# Tracing mutations in a nanobody against a glyoxalase-like protein

The target is a glyoxalase-like domain-containing protein from Actinomycetes.

Target sequence: MHKSRIGGIFIDHPATSFEASRAFWAAAMGRTGEQDCDPYFSLGTFSGQIVIELQRLEDDTGPRVHLDVDTDDVDAEADRLETLGARRLRSCDAGRYWQMVDPGGLVFCVIPPHTTDFDEQATRWD

Starting nanobody, numbered sequentially along the chain: DVQLQESGGGLVQAGGSLRLSCAASGSISFIYLMGWWRQAPGKEREFVARISYRRKKTLADSVKGRFTISIDSAENTLALQMNRLKPEDTAVYYCFAFLQGSYWGQGTQVTVSS

This is the structural model for those sequences.
């Protein structure tokens, strides 16, 4: 038994297009934004506590959009998503979260929750 | 609207410790991108520490190993533990938060005497 919800939306760009994308999306959303930890730039919270950030990719595999799936049990949620057709790519941050890919090849992350509304907003999985 | 209120500043001798707190009020009781900045007399405001979306903590090089940033979940407040304080740490310390825009507290004075 565990819970999950979408907690974040990330706009990923390689270094060559990152600054142009950052400037575009900040203007498009009417936000000045704020530097988060490297390599992230935050556009802040939307629709309550969901965040939108930009991420500079170290390789040239983008651009893409990825989602963060917030969960109180990253291994159980990753297992559940694998039964639905996802695949683990990488254990990240000393095992704190998983990078995964959906059946169509879209990368996403499964990560501990970061919002105070998690218990209210999350779906419970039995 | 969000309002930020700092507390815990004061006078301390070099080598001592202080703990600053920042309470957020208004429409949000927890803010994912919060931190601390400081401003010494005659200087520009400078970054001290922040907690990011992924709960990653970033500290300025000048305070690494001496300061710790945390969220006090029992009090729903941001804290800055400052150890081994130096006279150079003397400044007004500001709580900072980012949601749709930037929010700043009014500041709390920290004075470190030799």

All the structures and binding effects described here are computed predictions, not measurements.

## Y32L and L99Q

In the starting design, our baseline, CDR1 residue Y32 hydrogen bonds to target S42 and rests against T45 and V51. In CDR3, L99 makes a backbone-to-backbone hydrogen bond with target T45.

With both replaced, the design ranks better and becomes the baseline. L32 gives up the S42 bond but covers target G44, T45 and V51, a patch that plausibly suits a compact hydrophobic side chain. Q99 keeps the backbone bond. Elsewhere in the binder, F30 reaches target H114 and T115, S52 trades contact with target C37 for a hydrogen bond to D36, and Y53 loses its contacts with target F10 and D36. Neither mutation can be credited alone.

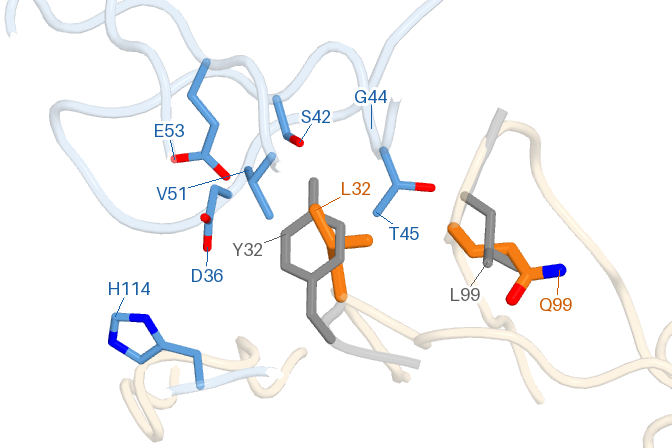
Y32L and L99Q near target S42, G44, T45 and V51, with old side chains in gray, new ones in orange and target residues in blue. Throughout, dashed lines are the polar contacts of just the one model drawn; only those that persist from model to model count as bonds in the text.

## F30S

The ring of F30, in CDR1, lies against target T45, Q49, V51, H114 and T115. This mutation substitutes a small, polar serine.

The design ranks far worse, and F30 stays. S30 only grazes target T116, and binder S52 loses its bond to target D36. Serine is probably too short to span the surface that the ring covers.

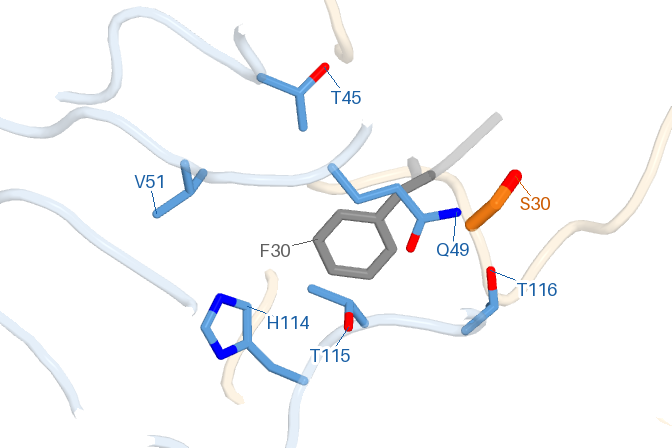
F30S with target T45, Q49, V51, H114, T115 and T116.

## Y53W

Y53, in CDR2, touches target V51 and H114. Tryptophan offers a larger aromatic surface there.

The ranking is essentially unchanged, so the baseline keeps tyrosine. W53 retains both contacts, adds target F10 and E53, and hydrogen bonds to D36 and E53. A richer set of contacts need not improve a design, perhaps because the new bonds merely replace ones these acidic groups make with water.

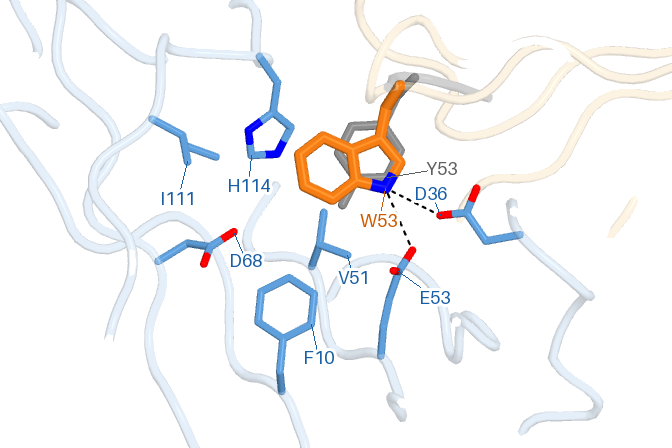
Y53W among target F10, D36, V51, E53 and H114.

## S52N

S52, also in CDR2, hydrogen bonds to target D36. Asparagine extends its reach with a neutral amide.

This design is expected to be a stronger binder, and N52 joins the baseline. It keeps the hydrogen bond while fitting against target D36 and C37. Binder R50 now touches D36 too, and binder R54 exchanges its salt bridge with D36 for one with target D70, moving from F10 toward I111. The gain may reflect both the amide's closer fit and this rearrangement.

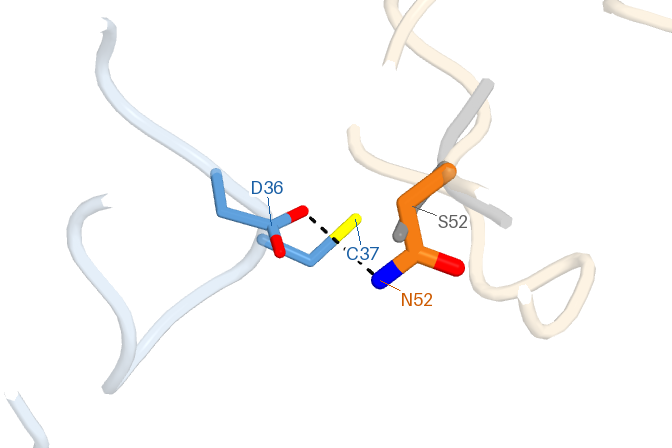
S52N beside target D36 and C37.

## F30S

In the updated baseline, F30 contacts target T45, Q49 and H114. The serine substitution is now made in this setting.

A much weaker binder is expected, and the mutation is discarded. No reliable bound arrangement emerges, so there are no new contacts to interpret. Evidently N52 does not compensate for removing the ring.

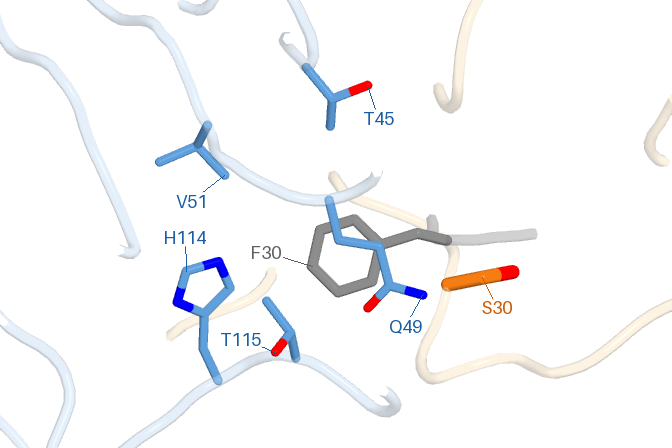
F30S overlaid on the earlier design's pose, with target T45, Q49, V51, H114 and T115.

## F98R

F98, in CDR3, lies across target G33, E34, S42 and G44. Arginine replaces its ring with a flexible, positively charged chain.

The result ranks far worse, leaving the baseline as it is. R98 forms a salt bridge with target E34 but loses the other contacts. The binder also shifts, pulling its F30 away from target T45 and Q49 and its L32 away from G44. Glycines leave backbone exposed for a flat ring to lie on, and a charge pair seems a poor substitute for that fit.

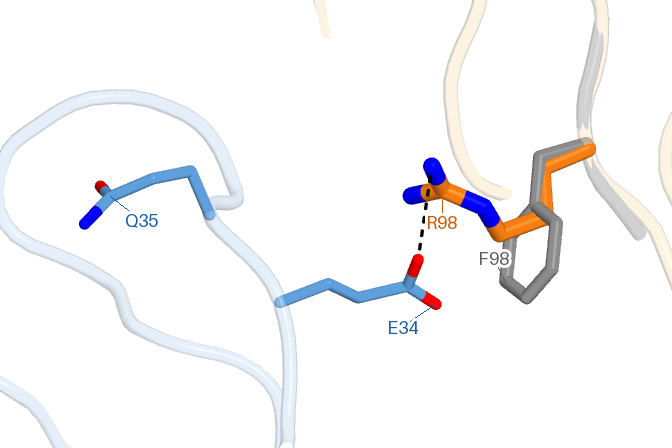
F98R near target E34 and Q35, with the old binder overlaid on the new pose.

## L32S and R50Q

L32 covers target G44, T45 and V51. R50, in CDR2, leans on target Q35 and D36 and hydrogen bonds to the Q35 backbone.

Together these mutations rank far worse, and neither is kept. The binder's placement becomes too uncertain to assign contacts. Losing hydrophobic cover at position 32 could be responsible, as could removing a positive charge near D36; this design cannot separate them.

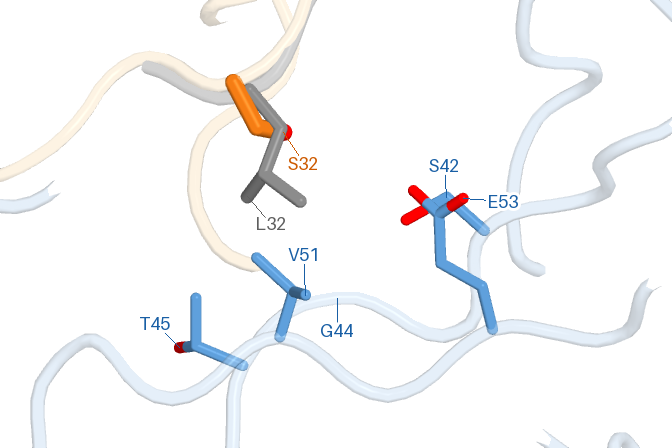
L32S overlaid on the earlier design's pose, near target S42, G44, T45 and V51.

## Y53R

Here the tyrosine touching target V51 and H114 becomes arginine.

The design ranks about level with the baseline, which retains Y53. R53 only brushes target H114 and T116, while binder F30 picks up target T115. Since tryptophan adds contacts and arginine sheds them with little effect either way, the particular contacts at position 53 appear to matter little.

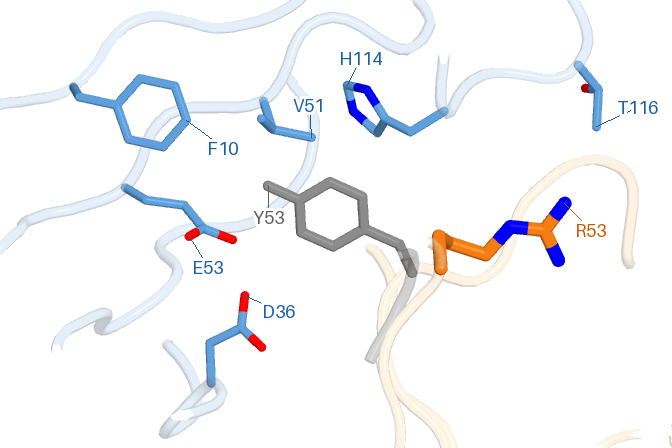
Y53R with target V51, E53, H114 and T116.

## N52D

N52 hydrogen bonds to target D36 and nestles against D36 and C37. Aspartate has almost the same shape but carries a negative charge.

The variant is expected to be a far weaker binder, with no dependable model of the complex, so N52 stays. The likely explanation is that aspartate lacks the amide's hydrogen bond donor and repels the neighboring target D36.

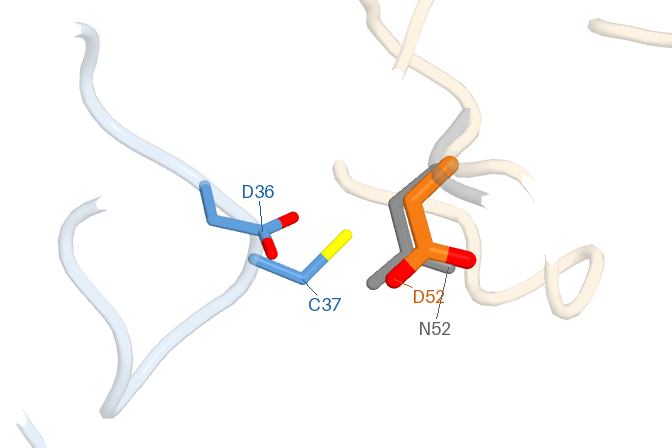
N52D overlaid on the earlier design's pose, beside target D36 and C37.

## Y53V and Q100N

Both mutations shorten a side chain. Y53 contacts target V51 and H114, while Q100, in CDR3, hydrogen bonds to target R31 and T45, including the T45 backbone.

The pair ranks much worse and is dropped. V53 touches only H114, and N100 makes just faint contact with R31 and T45. Binder R54 also loses its salt bridge to target D70. Asparagine may be too short to make glutamine's bonds, but valine could share the blame, since the replacements tolerated at position 53 are both large.

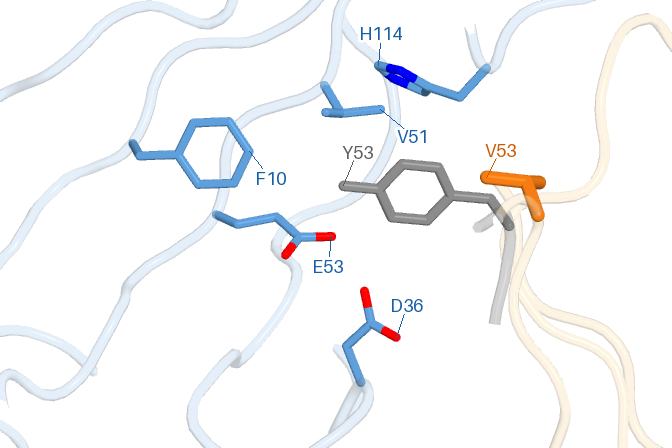
Y53V among target F10, D36, V51, E53 and H114.

## F30S and Q100E

This design removes the F30 ring from target T45, Q49 and H114. It also turns Q100, the partner of target R31 and T45, into glutamate.

It ranks worse, so the baseline stands. S30 scarcely reaches Q49, and E100 keeps a hydrogen bond to T45 but forms no salt bridge with R31. The missing ring is the likely problem. The drop is milder than for F30S alone, a difference these contacts do not explain.

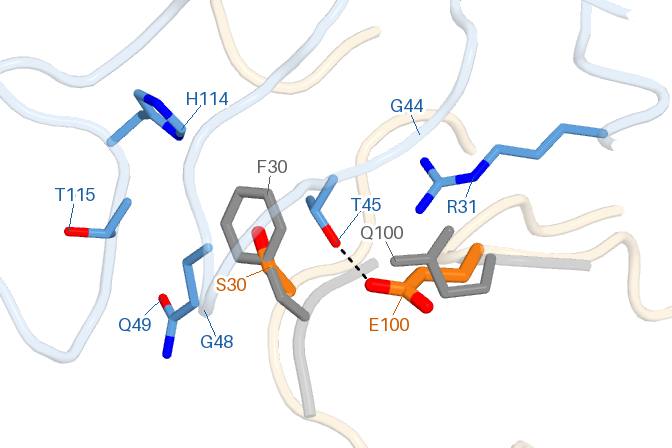
F30S and Q100E with target R31, T45, Q49 and H114.

## L33R

L33, in CDR1, sits against target E34 and D36. Arginine brings a positive charge to these acidic residues.

The design is expected to be a weaker binder, and the mutation is not kept. R33 forms salt bridges with both, but the binder shifts: its F30 leaves target T45 and Q49 for T115 and T116, and its L32 loses target G44. As with F98R, accommodating an arginine near E34 appears to disturb packing elsewhere.

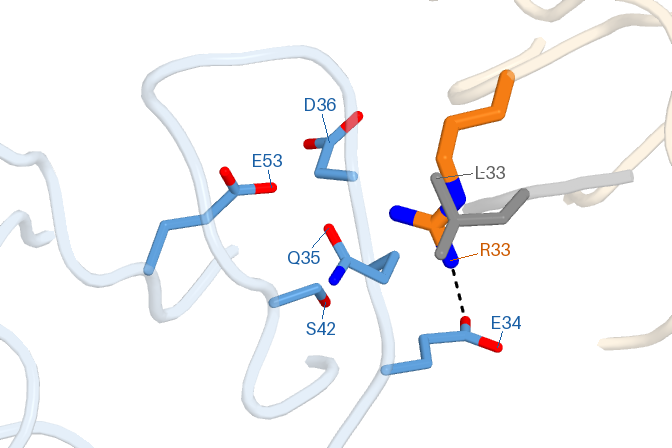
L33R near target E34, Q35, D36 and S42.

## F30Y and L32G

F30, against target T45, Q49 and H114, gains a hydroxyl group. L32, against target G44, T45 and V51, loses its side chain entirely.

This combination ranks worse and is set aside. Y30 touches Q49 and T116, while G32 makes no lasting contact. Uncovering the patch beneath leucine is a plausible cause, although the altered ring contacts may contribute too.

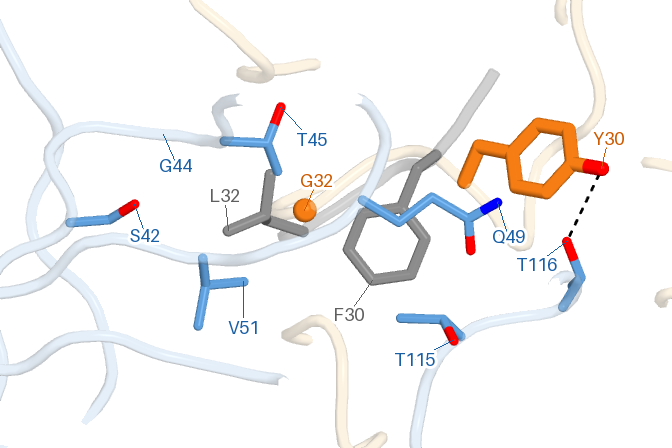
F30Y and L32G with target G44, T45, Q49, V51 and T116.

## L33I and K57T

L33 meets target E34 and D36, whereas K57, in CDR2, only skims target C37. Both replacements branch close to the backbone.

The design ranks better, and both mutations enter the baseline. I33 and T57 touch the same residues as their predecessors, and binder F30 actually loses contact with target T45 and H114. The contacts therefore do not explain the gain, and we cannot tell which mutation supplies it.

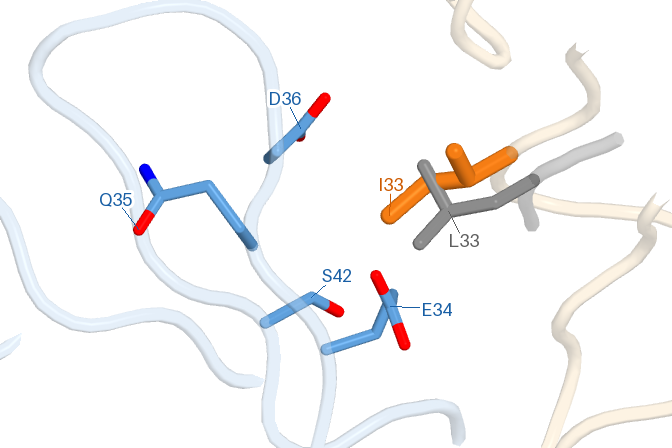
L33I beside target E34, Q35, D36 and S42.

## N52K

N52 still touches target D36 and hydrogen bonds to it. Lysine offers that aspartate an opposite charge on a longer chain.

A far weaker binder is expected, and asparagine remains. The prediction yields no trustworthy placement on the target. Lysine may simply be too long for this spot. Taken with serine and aspartate, it suggests that position 52 suits a short, neutral hydrogen bond donor.

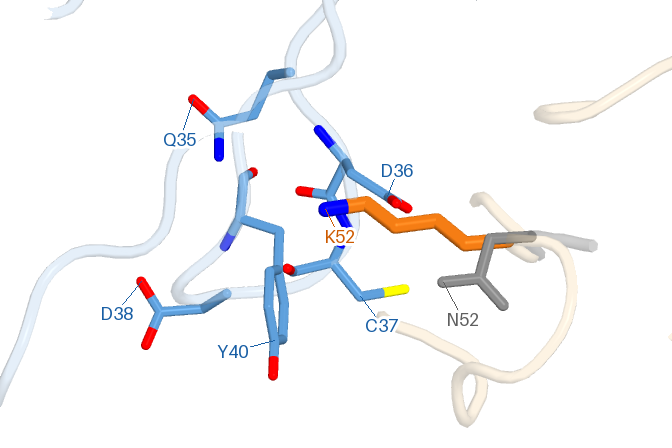
N52K overlaid on the earlier design's pose, near target D36, C37 and D38.

## Y53N and K56I

Y53 now contacts only target H114. K56, in CDR2, touches target C37 and forms a salt bridge with D93.

Changing both gives a design that ranks worse, so neither mutation is carried forward. N53 hydrogen bonds to the H114 backbone and I56 still touches C37, but the D93 salt bridge disappears, as does the one between binder R54 and target D68. These lost charge pairs could account for the decline, as could reduced bulk at position 53.

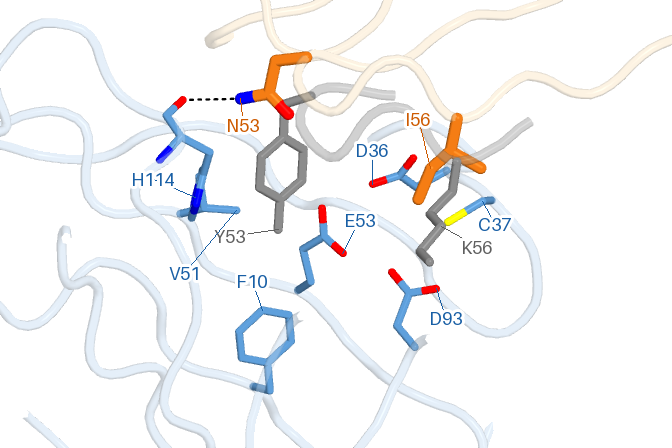
Y53N and K56I with target C37, V51, D93 and H114.

## T58Q

T58, in CDR2, makes only glancing contact with target C37. Glutamine is longer and ends in an amide.

This design is expected to be a stronger binder and becomes the baseline. Q58 settles against C37 and hydrogen bonds to the backbone of target D38, while binder F30 regains target T45 and H114. The added length probably lets a marginal position engage the target's loop.

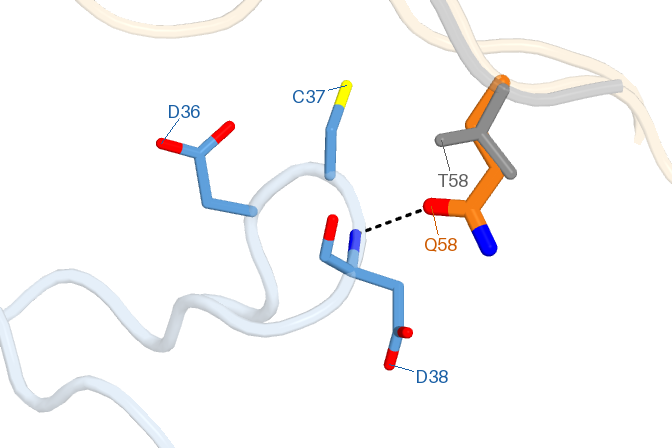
T58Q beside target D36, C37 and D38.

## The resulting nanobody

The best design carries Y32L, L33I, S52N, K57T, T58Q and L99Q. It ranks far better than the starting nanobody, and its interface is predicted with confidence.

Final sequence: DVQLQESGGGLVQAGGSLRLSCAASGSISFILIMGWWRQAPGKEREFVARINYRRKTQLADSVKGRFTISIDSAENTLALQMNRLKPEDTAVYYCFAFQQGSYWGQGTQVTVSS

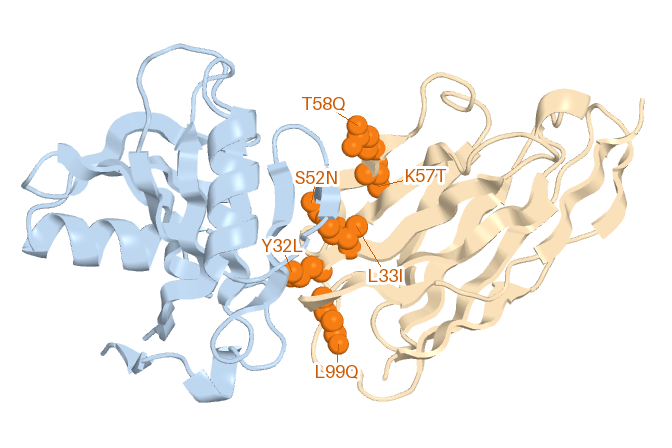
The whole final complex, with the target in pale blue, the binder in pale orange and side chains that differ from the start as orange spheres.

## What this target wants from a binder

The predictions favor aromatic rings at binder positions 30 and 98. F30 spans target T45, Q49, H114 and T115, while F98 covers G33, E34 and the strand from S42 to G44. Compact hydrophobic residues fit alongside them, with L32 over target G44, T45 and V51, and I33 against E34 and D36, though neither is tested alone.

Around target D36, C37 and D38, neutral amides are favored at binder positions 52 and 58. Position 53 accepts tyrosine, tryptophan or arginine about equally. Other modelled contacts are worth preserving, although their individual value is untested: binder R50 with target Q35 and D36, R54 with D68 and D70, K56 with C37 and D38, and F96 with E34. Binder Q99 and Q100 both hydrogen bond to target T45.

The predictions argue against serine at binder position 30, aspartate or lysine at 52, and arginine at 33 or 98. Shrinking positions 32, 53 or 100 also looks risky, though that evidence comes from paired mutations. Despite the target's acidic surface, the models favor preserving a close fit over adding salt bridges that displace it.